The target is a putative pterin-4-alpha-carbinolamine dehydratase from Novosphingobium aromaticivorans. Its site is a patch of strands and adjoining loops, where acidic and basic side chains lie among hydrophobic ones.

Target sequence: MTVARLTDAERDALLAELPEWALREDGLAIVRTFRFADFSQAWGFMNRVALHAEKTDHHPEWFNVYNRVEVTLTTHDADGLSARDADMARAMESFL

Starting antibody Fv: VH: QITLKESGPTLVKPTQTLTLTCTFSGFSLSTGRVGVSWIRQPPGKALEWLASIDYLSVKRYNPSLKSRLTVTKDTSKNQVVLTMTNMDPVDTATYYCAREDSGSFDYWGQGTLVTVSS VL: DIQMTQSPSSLSTSVGDRVTITCRASQDITDSLAWYQQKPGKAPKLLIYDATHLQSGVASRFSGSGSGTDFTFTISSLQPEDVATYFCQQYQSWPITFGQGTKLEIK

Binder residues carry H: or L: for the heavy or light chain, target residues have no prefix, and numbering is sequential along each chain. The structures and outcomes are all computed predictions, and none was checked by experiment.

## Design 1

Swapping R to G at position H:33 and T to I at position L:30 was expected to weaken binding relative to the starting design. In CDR-H1, H:R33 had rested against F63 and formed a salt bridge with E70, while L:T30 in CDR-L1 lay against F36 and A37. Glycine can supply neither arginine contact, a plausible cost, though the swaps came together and the new complex could not be placed reliably.

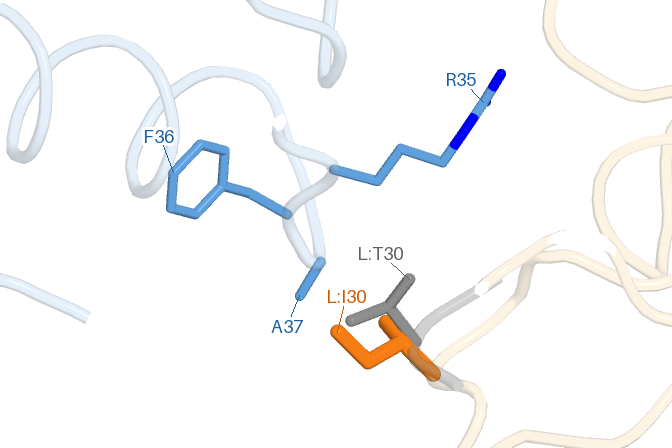
T to I at position L:30, with the old side chain gray, the new one orange, and target residues R35, F36 and A37 blue. These views use one predicted model apiece and draw its polar contacts as dashes; the discussion ignores those that don't recur across predictions.

## Design 2

Y to W at position L:91 likely gave a poorer binder than the running best. This CDR-L3 tyrosine had lain against R35 and hydrogen-bonded to it through its own backbone. No dependable pose emerged for tryptophan, but its larger ring may not fit where the backbone must approach so closely.

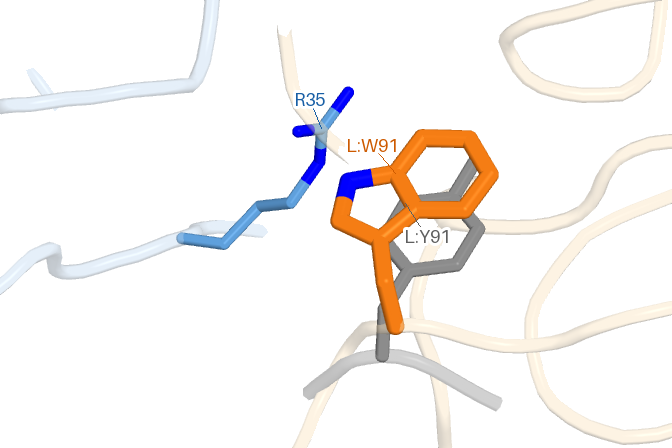
Y to W at position L:91, beside target R35.

## Design 3

V to I at position H:34 with T to I at position L:30 made predicted binding little different, so neither was kept. H:V34 had no steady hold on the target, and isoleucine could plausibly cover F36 and A37 as the similarly branched L:T30 had. The new contacts were uncertain, but the tie cast suspicion on the arginine swap in design 1.

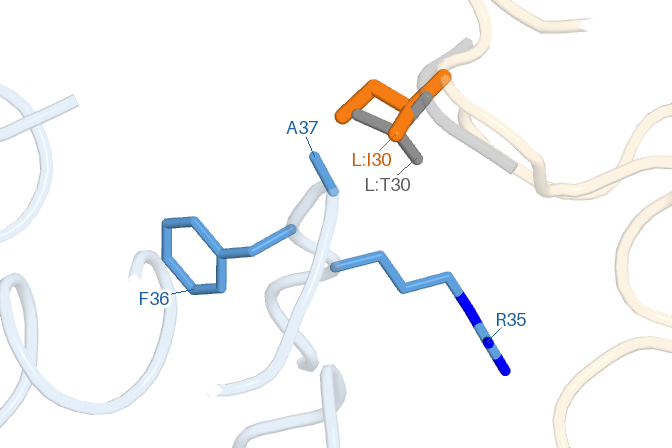
T to I at position L:30, near target R35, F36 and A37.

## Design 4

With R to W at position H:33 and Q to E at position L:92, the modelled bond with the target was weaker than in the running best. Tryptophan cannot replace the salt bridge to E70. L:Q92 had hydrogen-bonded to the backbone of R35, and glutamate lacks its amide donor. Either loss could have mattered, and the geometry was unresolved.

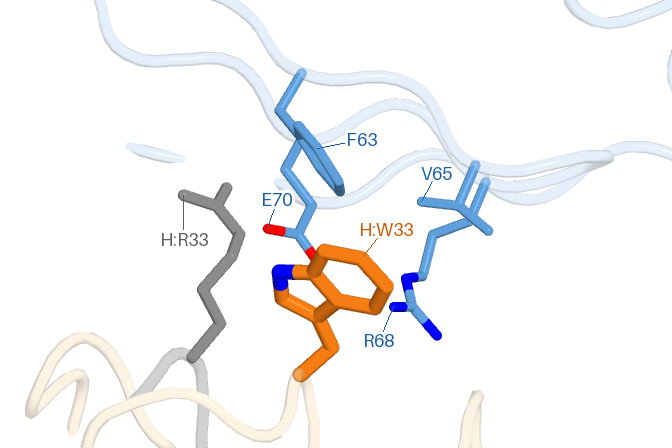
R to W at position H:33, among target F63, V65, R68 and E70.

## Design 5

R to L at position H:33 and L to D at position H:56 were expected to weaken binding. Leucine at H:33 might suit F63 but offers E70 no charge. In CDR-H2, H:L56 had leaned on R24, and although aspartate could in principle pair with that arginine, there was no trustworthy pose to show it.

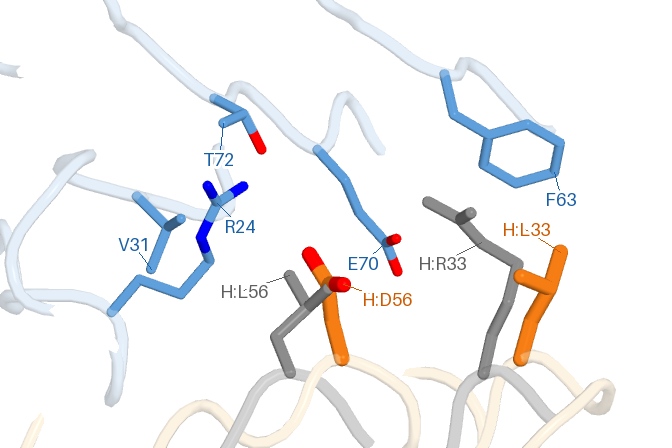
R to L at position H:33 and L to D at position H:56, with target R24, V31, F63, E70 and T72.

## Design 6

R to F at position H:33 with K to Y at position H:59 likely produced a poorer binder than the running best. The old residues had formed salt bridges, H:R33 with E70 and H:K59 with E25. Where the rings settled was unclear, but removing positive charge opposite these acids probably hurt.

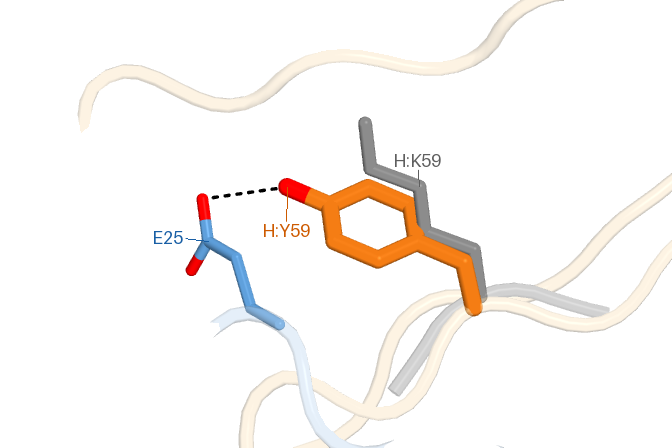
K to Y at position H:59, beside target E25.

## Design 7

T to G at position L:30 and T to D at position L:52 made no real difference to computed binding, and the running best stood. L:T52 in CDR-L2 had no lasting target contact. Glycine removed the side chain that had met F36 and A37, so threonine may have contributed little there, although the variant's placement was uncertain.

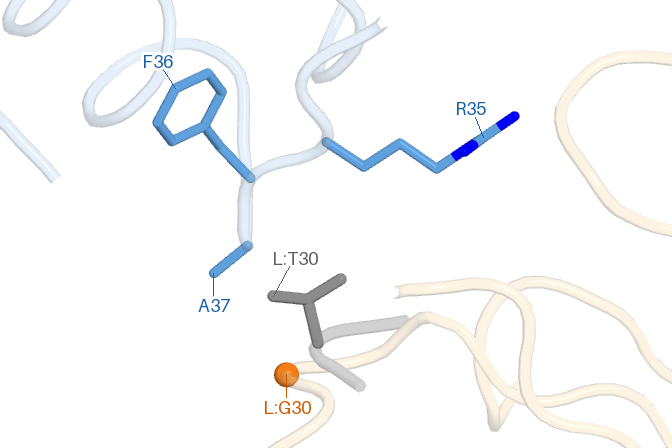
T to G at position L:30, near target R35, F36 and A37.

## Design 8

In the variant with K to R at position H:59, the predicted bond was about as strong as in the running best. The salt bridge to E25 gave way to glancing contacts with A22, L23 and E25, while H:S57 gained a backbone-to-backbone hydrogen bond with E25. That may have offset the loss, and lysine stayed.

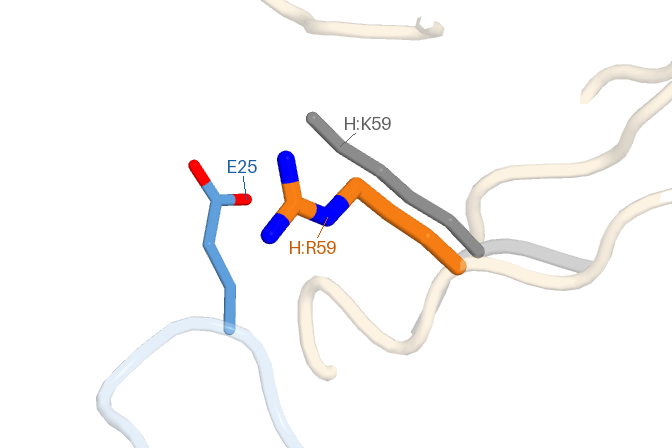
K to R at position H:59, beside target E25.

## Design 9

T to W at position L:30 and W to H at position L:94 were expected to weaken binding. L:T30 had sat against F36 and A37, whereas L:W94 in CDR-L3 only grazed E20. Without a reliable new structure, crowding at L:30 and loss of the large ring at L:94 were both possible explanations.

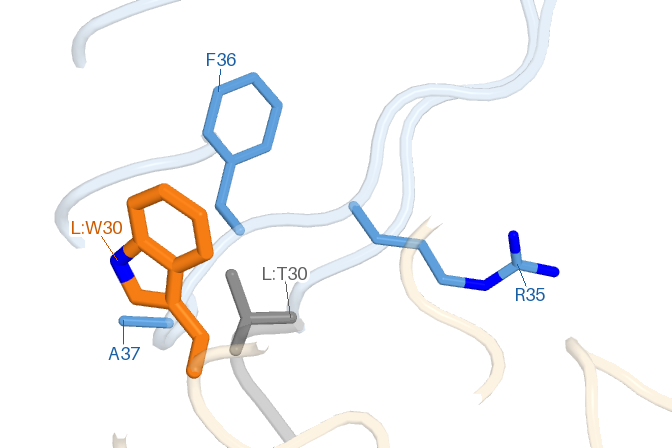
T to W at position L:30, near target R35, F36 and A37.

## Design 10

S to Q at position L:32 with Q to N at position L:92 likely made a poorer binder than the running best. L:S32 had just brushed R35, whose backbone was hydrogen-bonded to L:Q92. A longer residue at L:32 might crowd that spot and a shorter amide at L:92 might fall short, but the model settled on no clear arrangement.

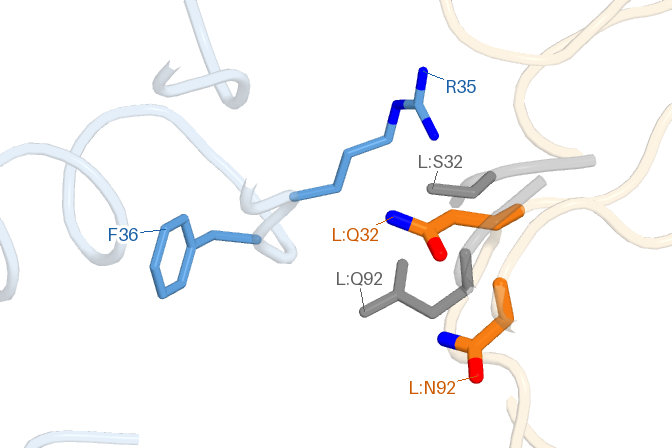
S to Q at position L:32 and Q to N at position L:92, with target R35 and F36.

## Design 11

R to K at position H:33 left predicted binding essentially unchanged and was not adopted. Lysine kept the salt bridge to E70 but gave up the contact with F63. Elsewhere, L:D50 gained a salt bridge to R68 and H:R60 came away from A22. Since every design with an uncharged H:33 had fared worse, albeit alongside other swaps, positive charge seemed the feature that counted.

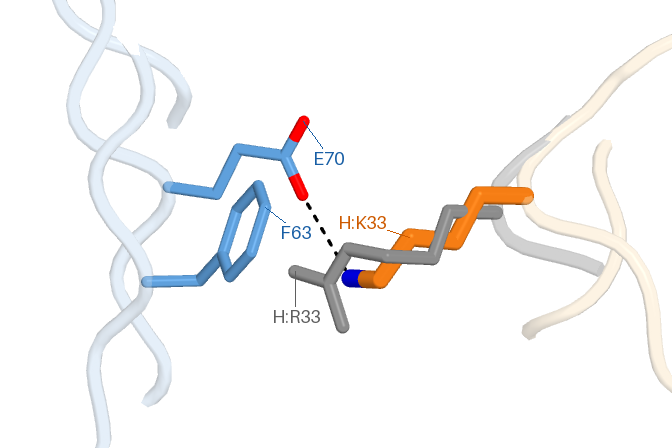
R to K at position H:33, with target F63 and E70.

## Design 12

With L to E at position H:56 and T to I at position L:30, the modelled bond was stronger than in the running best, and both swaps were carried forward. H:E56 only skimmed R24 and T72, where leucine had rested on R24, and L:I30 kept the contact with F36 and A37. The backbone of L:W94 gained a hydrogen bond to E20, while L:D31 lost its bond to N67.

An acid near R24 and a more hydrophobic residue against F36 both make chemical sense. Isoleucine had brought no gain in design 3, which hints at the glutamate or the combination, but neither swap was tested alone.

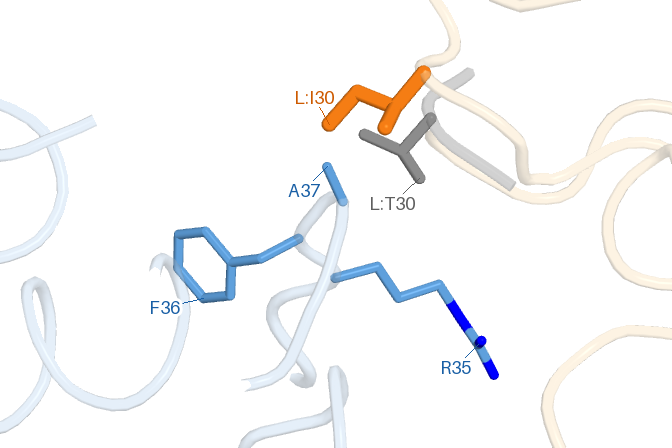
T to I at position L:30, near target R35, F36 and A37.

## Design 13

S to G at position H:102 was expected to improve binding slightly, and it joined the running best. This CDR-H3 residue kept its backbone hydrogen bond to R35 but lost the serine's bond to R68. A close approach between the like charges of H:R33 and R68 also disappeared, and that relief may have just outweighed the lost bond.

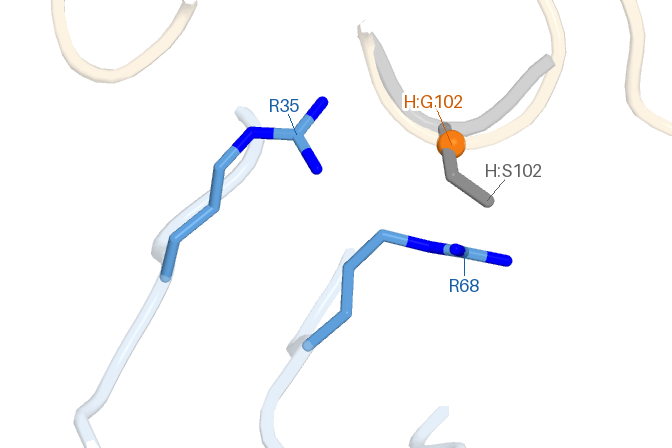
S to G at position H:102, with target R35 and R68.

## Design 14

R to Y at position H:60 with I to G at position L:30 likely gave a far poorer binder than the running best. H:R60 in CDR-H2 had hydrogen-bonded to the backbone of E20 and lain against A22, while L:I30 covered F36 and A37. The new contacts could not be assigned. Glycine at L:30 had been tolerated in design 7, so the arginine swap was the likelier cause, though that earlier design had no isoleucine to lose.

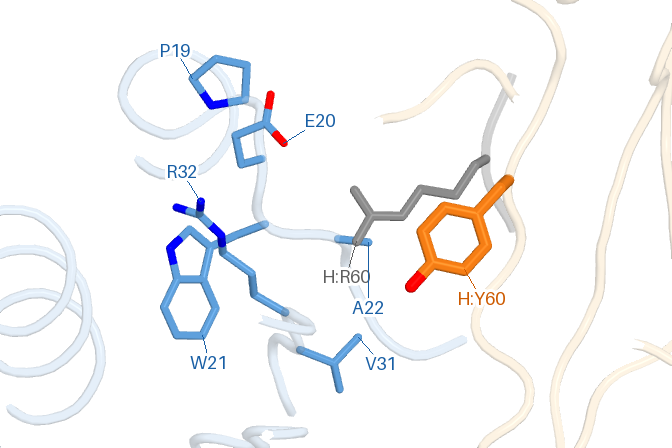
R to Y at position H:60, with target P19, E20, W21, A22, V31 and R32.

## Design 15

Q to E at position L:92 and W to Y at position L:94 made computed binding much weaker. These CDR-L3 residues had held different parts of the site, L:Q92 bonding to the backbone of R35 and the backbone of L:W94 to E20. No convincing pose remained, and this design alone could not apportion the loss.

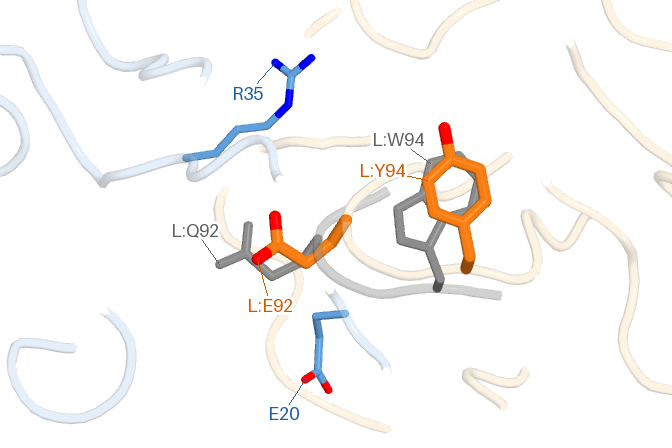
Q to E at position L:92 and W to Y at position L:94, with target E20 and R35.

## Design 16

With W to Y at position L:94 alone, the predicted bond was far weaker than in the running best. This swap was thus enough to account for design 15. Tyrosine has the same backbone, so the old hydrogen bond to E20 does not explain the drop, and the new geometry was undetermined. Perhaps the indole holds the loop in shape, which would also fit the histidine result in design 9.

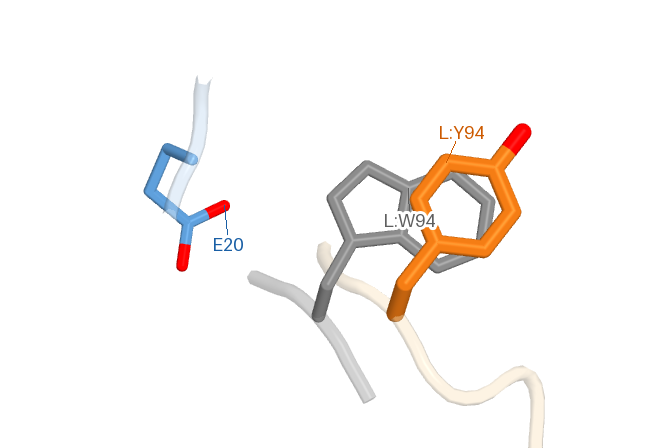
W to Y at position L:94, beside target E20.

## Design 17

V to L at position H:36 and D to K at position L:31 were expected to improve binding greatly, and both entered the running best. Neither residue at H:36, in CDR-H1, touched the target steadily. L:D31 had by now only brushed F36, A37 and N67, and lysine merely grazed A37. These contacts do not explain the gain. Better packing within the antibody or a more favorable charge balance might, but the swaps were not separated.

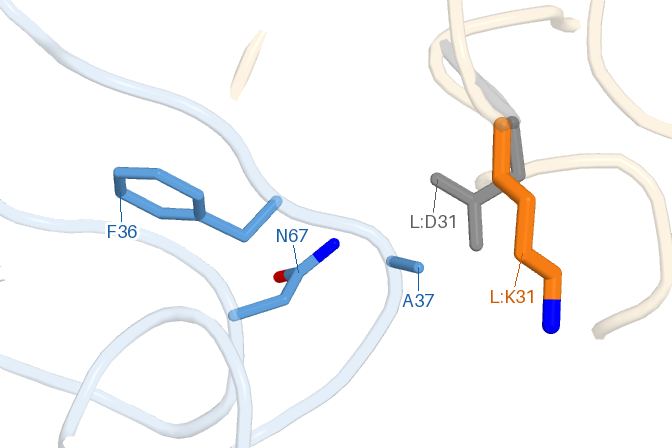
D to K at position L:31, near target F36, A37 and N67.

## Design 18

E to L at position H:56 with G to S at position H:102 likely left the binder on par with the running best, so these reversions were not kept. Leucine touched R24 lightly, much as glutamate had. Serine regained its hydrogen bond to R68, but H:R33 again came close to that positive charge. The earlier swaps, taken together, apparently mattered little in this background.

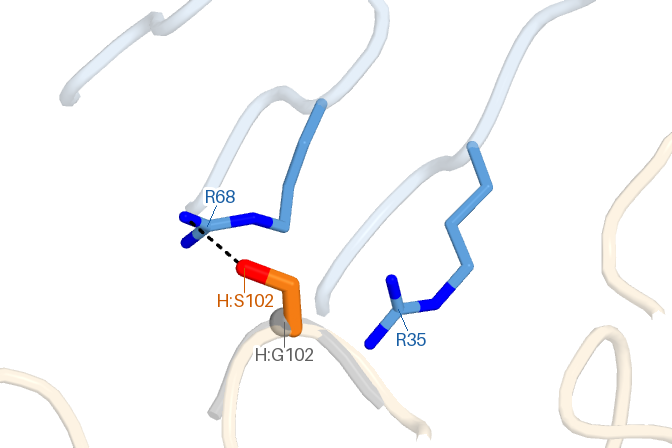
G to S at position H:102, with target R35 and R68.

## What the predictions favor

The overall best was design 17, predicted to bind far better than the start, with moderate confidence in its interface. It carried V to L at position H:36, L to E at position H:56, S to G at position H:102, T to I at position L:30 and D to K at position L:31.

Final sequence: VH: QITLKESGPTLVKPTQTLTLTCTFSGFSLSTGRVGLSWIRQPPGKALEWLASIDYESVKRYNPSLKSRLTVTKDTSKNQVVLTMTNMDPVDTATYYCAREDGGSFDYWGQGTLVTVSS VL: DIQMTQSPSSLSTSVGDRVTITCRASQDIIKSLAWYQQKPGKAPKLLIYDATHLQSGVASRFSGSGSGTDFTFTISSLQPEDVATYFCQQYQSWPITFGQGTKLEIK

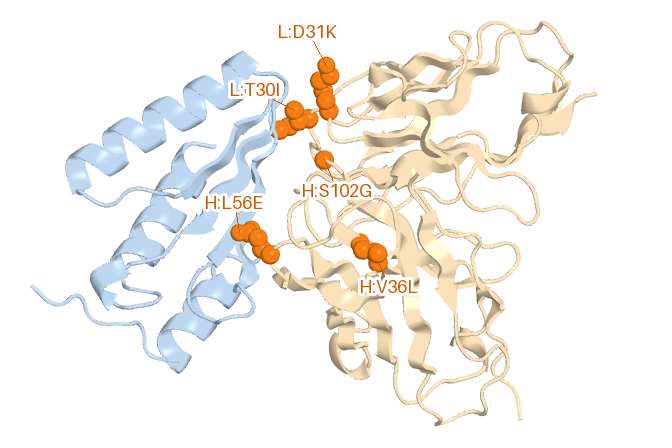
The final complex, with the target pale blue, the binder pale orange and side chains that differ from the start as orange spheres.

The predictions favor a binder that surrounds R35. In the final model, H:E100 formed a salt bridge with it, the backbones of H:G102 and L:Y91 hydrogen-bonded to it, and L:Q92 held its backbone, while L:I30 covered neighboring F36 and A37. E70 paired with H:R33 and hydrogen-bonded to H:Y55, H:S57 met E25, H:V58 lay on V31, and H:R60 and L:W94 held E20.

The favored side chains are arginine or lysine at H:33, tyrosine at L:91 and especially tryptophan at L:94. On the evidence of paired swaps, so are arginine at H:60, glutamine at L:92, and leucine at H:36 together with lysine at L:31. There appears to be room for leucine or glutamate at H:56, lysine or arginine at H:59, and glycine or serine at H:102. The predictions argue against an uncharged H:33, possibly against great bulk at L:30, and most clearly against treating the aromatic residues of CDR-L3 as interchangeable.